# Designing a minibinder for an archaeal DUF2203 domain-containing protein

Target sequence: MQEEWNPPPLAGQPMSEMDLIDEMAKLSVPCDSRIVTIEEARSELEPAKRLLFTLQALQDEAHDLTEELEIIIETLVPNHPHVVEIADQLGRLVKEWQSINDDLSVLGARIAGFDPGCLEWYGVVDGHLVLFSWYQGEEDIEWWYPLDSGMSSRRPLVEA

Starting binder: MKDYSVSELERMIRYAKQYFFIKDAAIIAINMKAIIAKANDKGVSEDEWQELLKIFKKNLKLARKAYKKFMKKLKEELEEELKR

Predicted starting complex, target first:
């Protein structure tokens, strides 16, 4: 008779819908976001761009490492040095992702998308709450749109 | 669900895509660390490894299924907000 064994408890059970909504809201939708002037938003653009570019690279790395791990575990033992290295890289990647999001949280900037890269700030135009908008590749923040419309409704910031 | 604006829903949908890649990485890292520790401590037989792989793959599949349902719900909510 083989001895019965109990596998270690494995983490990663799916989050409830409410928990996913709460997590996404904390990361992307401001319950506590600052309202900024266009000057403040523009002053944040360079640091916000660096954080965005890093998150884009982390997304690509996570995808590639996950794909490689899923392949090699079919033929390698769990403590094989290559398996160990990829698992360690994924662990460090997750910590770095959290650190980048923490750094982002002290800015007014919020990431609106990753492909293409998009940044937004809550601002005010003509007394109304709006989003200042920047797409990756644009020189500066020159657009805004209302909260109740999509990014396709962007309007130029115009100064008299 | 709270009443989110169009812009908020679009942002949640786009950010959730990256979040799901990172959550996959987190699930893999946590589970593999536990399995590697067991292998280093007491060893893991081939039968045990195949059983752990089944559990690991099931957990990933369930998480990915939950993410897909969540994304569908966000897209449906966005469609409703665009009609207002």
């Amino acid at each position: 008779m083989q001895e019965e064994w109990n596998p270690p408890p494995l983490a990663g059970q799916p989050m409830s819908e409410m928990d996913l909504i709460d997590e996404m809201a904390k990361l992307s939708v401001p319950c506590d976001s600052r309202i900024v002037t266009i000057e403040e938003a523009r002053s944040e653009l360079e640091p916000a761009k660096r954080l965005l570019f890093t998150l884009q690279a982390l997304q690509d790395e996570a995808h590639d490492l996950t794909e490689e791990l899923e392949i090699i575990i079919e033929t390698l033992v769990p403590n094989h040095p290559h398996v160990v290295e990829i698992a360690d890289q994924l662990g460090r990647l997750v910590k770095e992702w959290q650190s980048i999001n923490d750094d982002l949280s002290v800015l007014g900037a919020r990431i609106a998308g990753f492909d293409p890269g998009c940044l937004e700030w809550y601002g005010v135009v003509d007394g109304h709450l709006v989003l200042f908008s920047w797409y990756q590749g644009e020189e500066d923040i020159e657009w805004w749109y209302p909260l109740d419309s999509g990014m396709s409704s962007r309007r130029p910031l115009v100064e008299a | 669900m709270k009443d989110y604006s169009v812009s908020e829903l679009e942002r949640m949908i786009r950010y959730a895509k990256q979040y799901f890649f990172i959550k996959d990485a987190a699930i893999i890292a946590i589970n593999m660390k536990a399995i590697i520790a067991k292998a280093n401590d007491k060893g893991v037989s081939e039968d045990e490894w195949q059983e752990l792989l089944k559990i690991f793959k099931k957990n990933l599949k369930l998480a990915r299924k939950a993410y897909k349902k969540f994304m569908k719900k966000l897209k449906e909510e966005l469609e409703e907000e665009l009609k207002r």

Every structure here, and every gain, loss or tie, is a computational estimate rather than a measurement.

## Around the target's Met24

What happens when the starting binder takes Y19W and A26L?

Result: The design ranks lower. Binder Tyr19 lies against target Glu23, Met24, Leu27 and Trp97, whereas tryptophan keeps only Trp97 and the binder shifts. Leu26 touches target Val94, as alanine does. The larger ring may fit poorly, but the mutations are not tested separately.

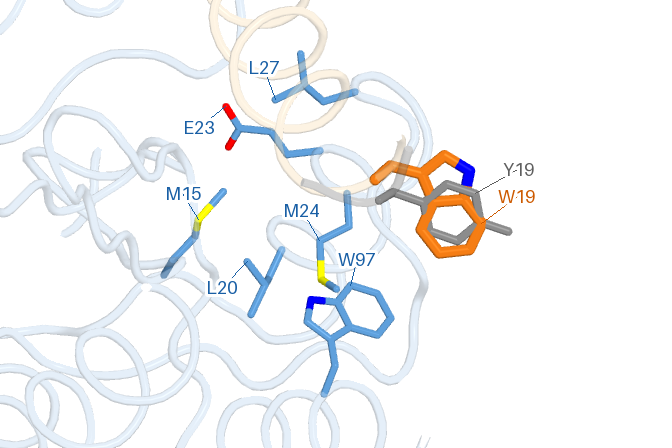
Y19W near target Met24, Leu27 and Trp97, with the old side chain gray, the new one orange and target residues blue. Here and below, any dashes link polar atoms that lie close in one sampled model; the discussion ignores those that don't recur across predictions.

How does M12D fare on the first helix?

Result: It scores far below the baseline. Binder Met12 rests on target Met24; aspartate finds no steady partner, and the pose moves. A short, charged side chain probably cannot replace that nonpolar contact.

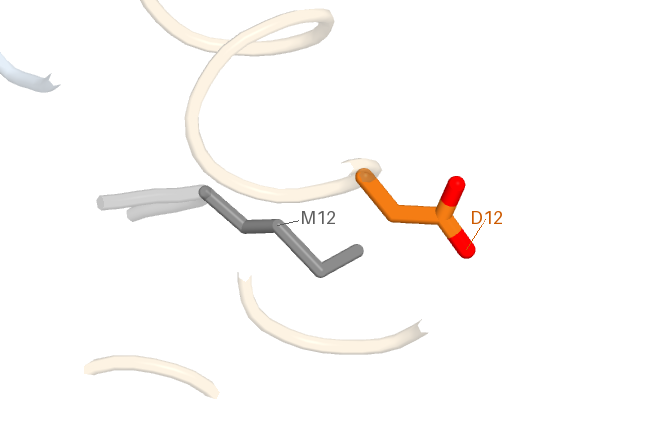
M12D, with the old binder laid onto the new pose and no target residue close enough to draw.

## The second helix and its partners

What do R64S and F70R do together?

Result: The design ranks far lower, with no reliable placement on the target. Binder Arg64 had formed a salt bridge with target Glu70, and binder Phe70 had covered target Leu20, Ile21 and Met24. Losing the charge pair or charging the hydrophobic contact could each be responsible.

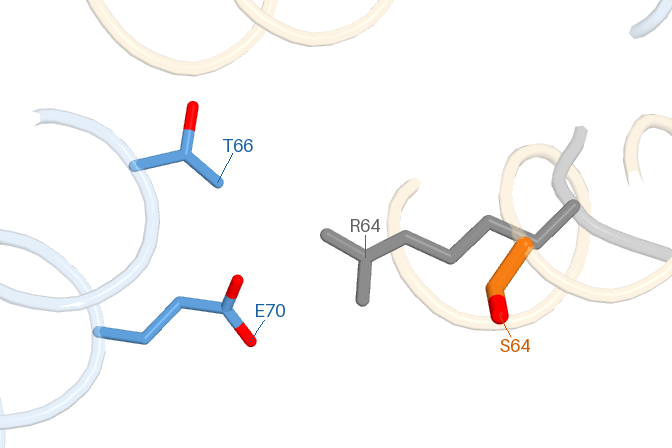
R64S laid onto the earlier pose, beside target Thr66 and Glu70.

Does D47M make a difference?

Result: It scores about level with the baseline, which stays unchanged. Neither aspartate nor methionine holds a steady contact with the target, which likely explains the indifference.

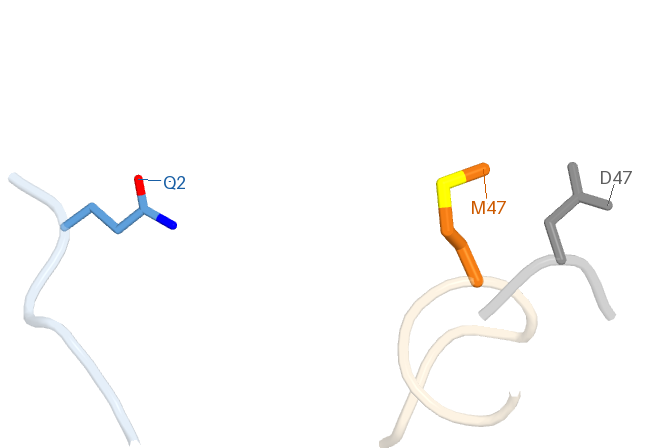
D47M near target Gln2.

What if Y19E is combined with W49R?

Result: This design ranks far lower, and its pose is uncertain. Besides losing Tyr19, the binder gives up Trp49, which sits on target Ile73 and Pro78 and hydrogen-bonds to the Leu76 backbone. Both mutations trade a ring for a charge, probably a poor match for these largely nonpolar surfaces.

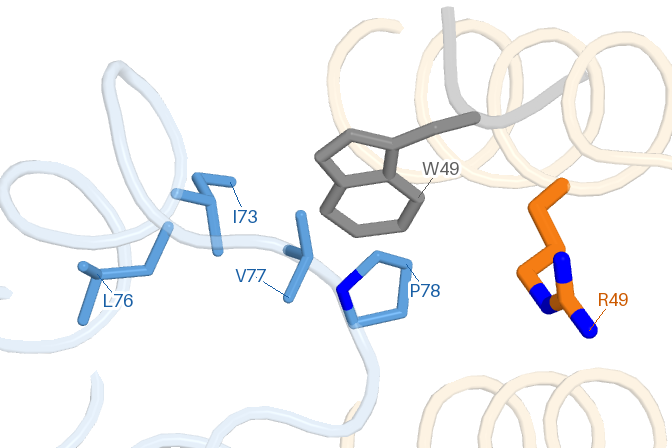
W49R beside target Ile73, Leu76, Val77 and Pro78.

Where does N59Y leave the design?

Result: Far below the baseline, without a dependable pose. Binder Asn59 had hydrogen-bonded to target Gln13. Tyrosine may be too bulky to take its place beside this loop.

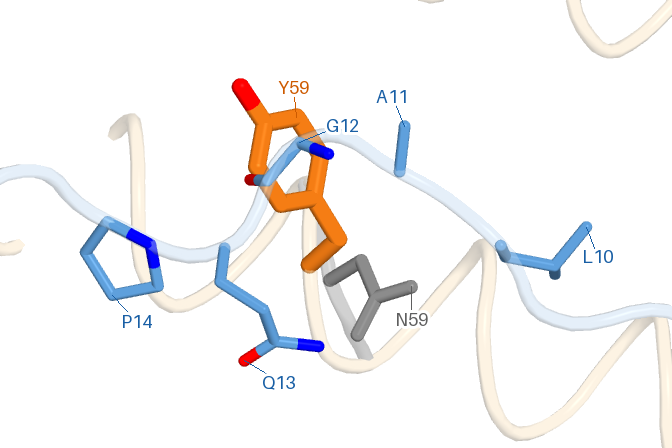
N59Y laid onto the earlier pose, beside target residues Leu10 to Pro14.

How about N31S with W49R?

Result: The pair scores far lower and yields no trustworthy complex. Binder Asn31 had touched target Leu10 and hydrogen-bonded to the Ala11 backbone, a reach serine may lack. W49R appears in both this design and the Y19E pair, making it suspect, but it is never tested alone.

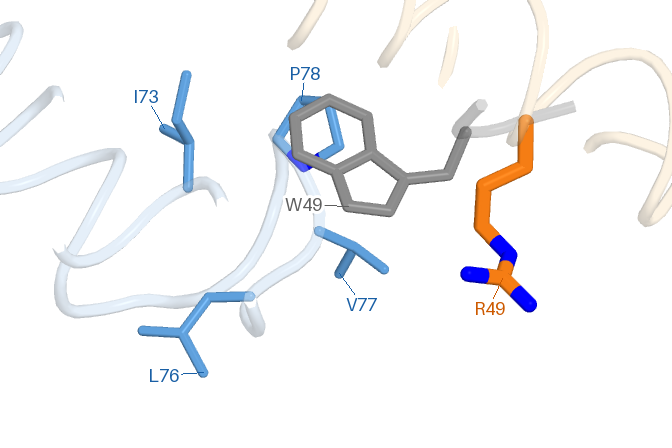
W49R near target Ile73, Leu76, Val77 and Pro78.

## Along the first helix

What follows from Y15W?

Result: The design ranks higher and becomes the baseline. Binder Tyr15 contacts target Leu27, Ser28, Ile111 and Phe114 and hydrogen-bonds to Asn101, while Trp15 shows steady packing only on Ser28. A broader ring might suit the site, but these contacts do not explain the gain.

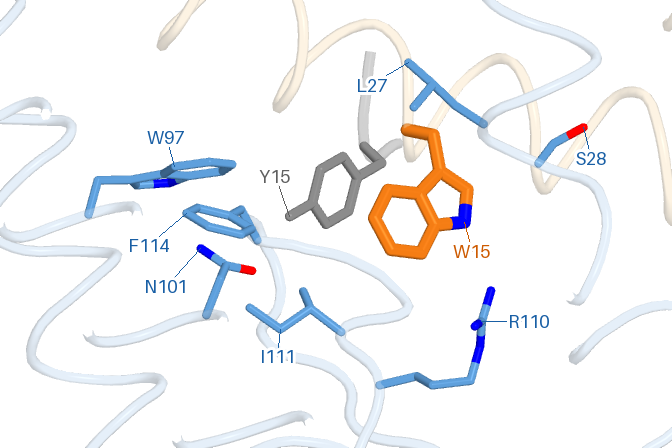
Y15W among target Leu27, Ser28, Asn101, Ile111 and Phe114.

With Trp15 carried forward, what do M32I and A34S bring?

Result: The design falls far below the baseline, and its placement is unreliable. Binder Met32 had only grazed target Leu69, Ile73, Pro78, Val83 and Ala87, while Ala34 had rested on target Trp5. Both replacements favor helices less, which may matter more than these light contacts.

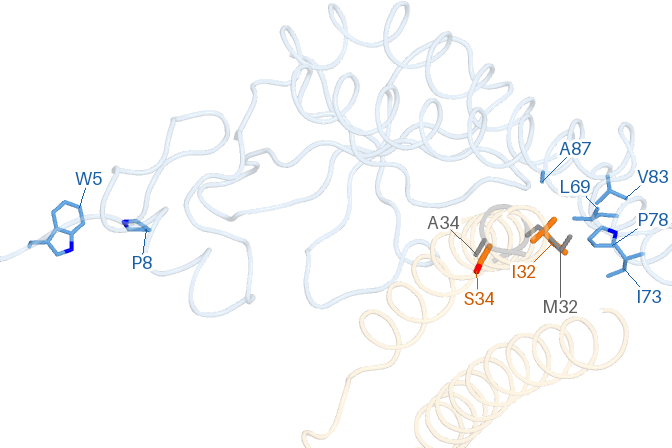
M32I and A34S near target Trp5, Leu69, Ile73 and Pro78.

How do K17I and F21V compare with the baseline?

Result: They rank lower. Binder position 17 has no steady partner either way. Val21 keeps phenylalanine's contact with target Gln59 and adds His63, while binder Phe70 loses target Leu20. These mixed changes offer no clear cause.

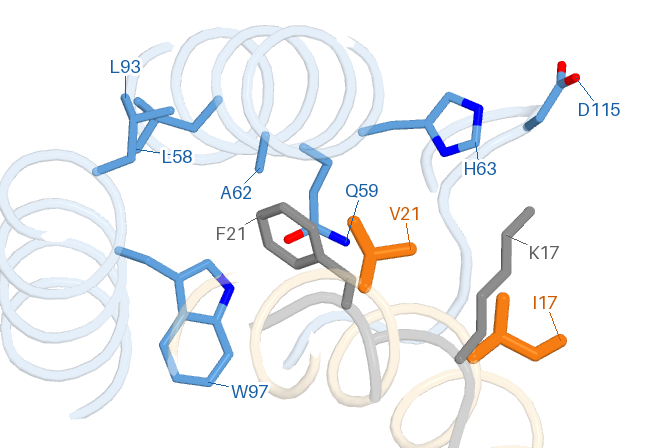
F21V and K17I near target Gln59, His63 and Trp97.

What does Y19D do on its own?

Result: It scores lower. Aspartate gives up binder Tyr19's contacts with target Glu23 and Met24, the pose shifts, and binder Phe70 leaves target Leu20 and Met24. With the tryptophan and glutamate designs also below their baseline, tyrosine's particular size and neutral ring seem to suit this site.

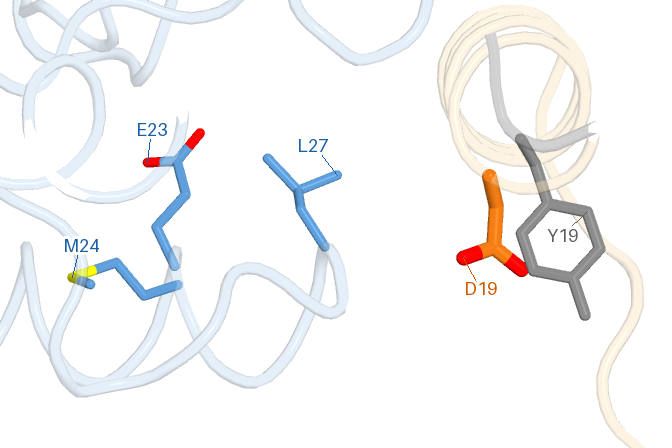
Y19D beside target Glu23, Met24 and Leu27.

What is the effect of R11Q?

Result: The design ranks far lower. In the baseline, binder Arg11 only brushes target Ser28, Leu131 and Leu147, whereas glutamine gains a hydrogen bond to target Arg110, so the immediate contacts do not explain the drop. Arg11 does pair with target Glu120 in the starting model, suggesting that its charge matters.

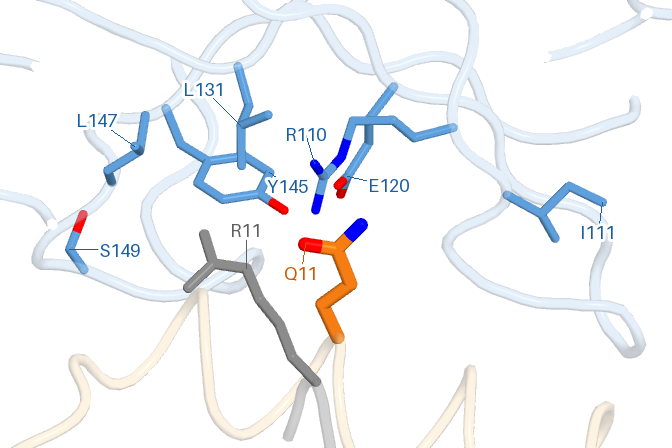
R11Q near target Arg110, Glu120, Leu131 and Leu147.

## The target's N-terminal loop and neighboring helices

How does the binder respond to I27F with I55T?

Result: It scores above the baseline, and both mutations are carried forward. Binder Ile27 barely reaches target Ala11, while Phe27 lies on Gly12. Thr55 brushes target Leu10, where isoleucine had no steady contact. A flat ring plausibly suits the exposed backbone at glycine, though neither mutation can take sole credit.

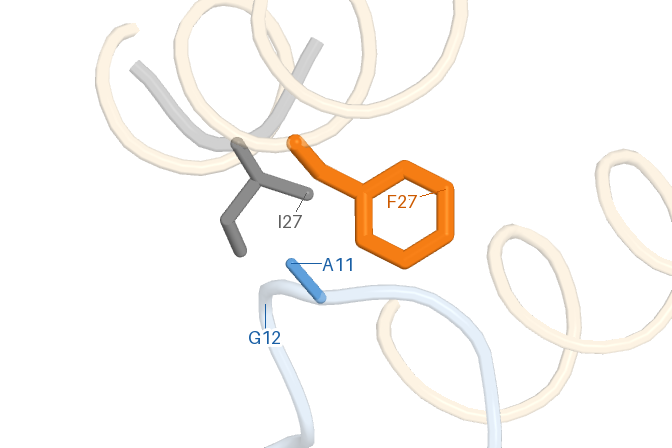
I27F beside target Ala11 and Gly12.

What becomes of this baseline with I22R?

Result: It ranks far lower, and no convincing pose emerges. Binder Ile22 had packed against target Trp97, near Leu93 and Val94. Burying a charge in such nonpolar surroundings is probably costly.

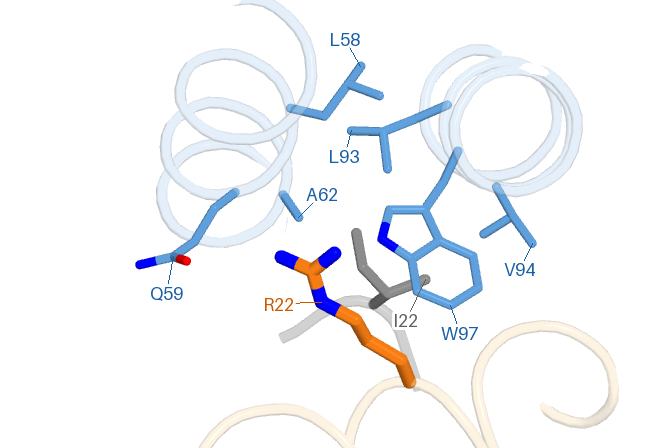
I22R laid onto the earlier pose, near target Leu93, Val94 and Trp97.

And what of I22F paired with F70L?

Result: The pair scores lower. Binder Phe22 still meets target Trp97, but neighboring Gln18 loses its hydrogen bond to that residue. Binder Leu70 keeps target Leu20 and Ile21 while losing Glu17 and Met24. Crowding at 22 or reduced coverage at 70 could account for the decline.

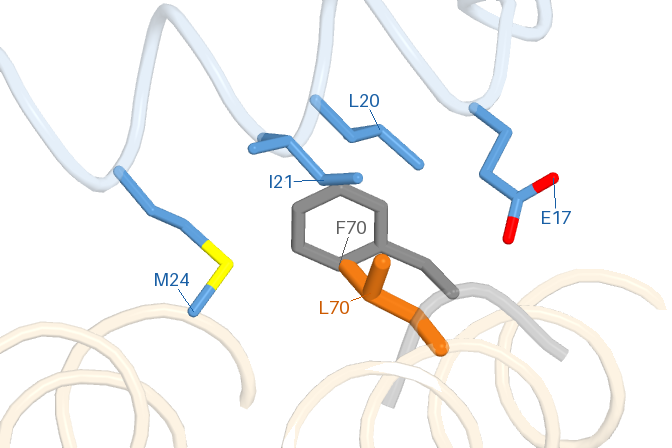
F70L beside target Glu17, Leu20, Ile21 and Met24.

What comes of E8M together with N59P?

Result: The design ranks far lower. Binder Glu8 rests on target Val29, whereas methionine only skims Leu27 and Ser28. Pro59 loses asparagine's light touch on target Leu10. The pose shifts, and binder Trp15 loses its contacts with target Ser28 and the Ile111 backbone. Proline may distort the second helix, although its effect is not isolated.

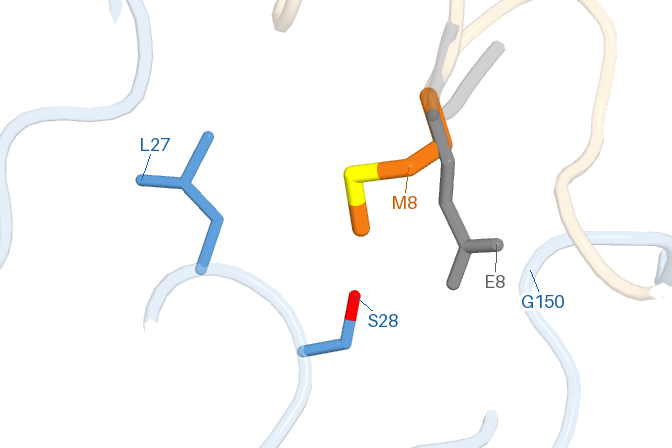
E8M near target Leu27, Ser28 and Gly150, with the old binder laid onto the new pose.

## What this target wants

The best design carries Y15W, I27F and I55T. It ranks far above the start, with a confidently predicted interface.

Its sequence: MKDYSVSELERMIRWAKQYFFIKDAAFIAINMKAIIAKANDKGVSEDEWQELLKTFKKNLKLARKAYKKFMKKLKEELEEELKR

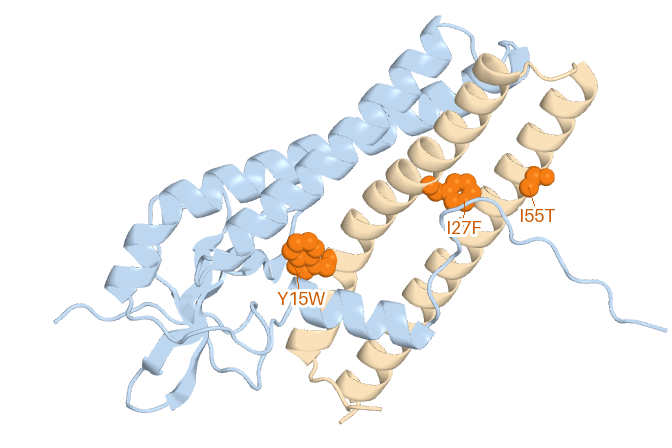
The whole final complex, with the target pale blue, the binder pale orange and the changed side chains as orange spheres.

The predictions favor a hydrophobic and aromatic center: binder Met12, Tyr19 and Phe70 around target Met24, and Ile22 against target Trp97. They prefer tryptophan at binder position 15, which in the final model packs on target Leu27, Ser28, Ile111 and Phe114 and hydrogen-bonds to the backbone of Leu27 and Ile111. Binder Phe27 on target Gly12 is favored together with Thr55, and Trp49 on target Pro78 appears worth keeping.

Around this center, the predictions support keeping binder Arg11, paired with target Glu120, and the small polar Asn59. Binder Arg64, paired with target Glu70, and Asn31, bonded to the target's Ala11 backbone, also look useful, though both are changed only alongside other mutations.

The predictions disfavor charges at binder positions 12, 19 and 22, and probably 49 and 70, as well as tyrosine or, less certainly, proline at 59. Added bulk appears to help only where the site suits it, and a new contact alone does not promise stronger predicted binding.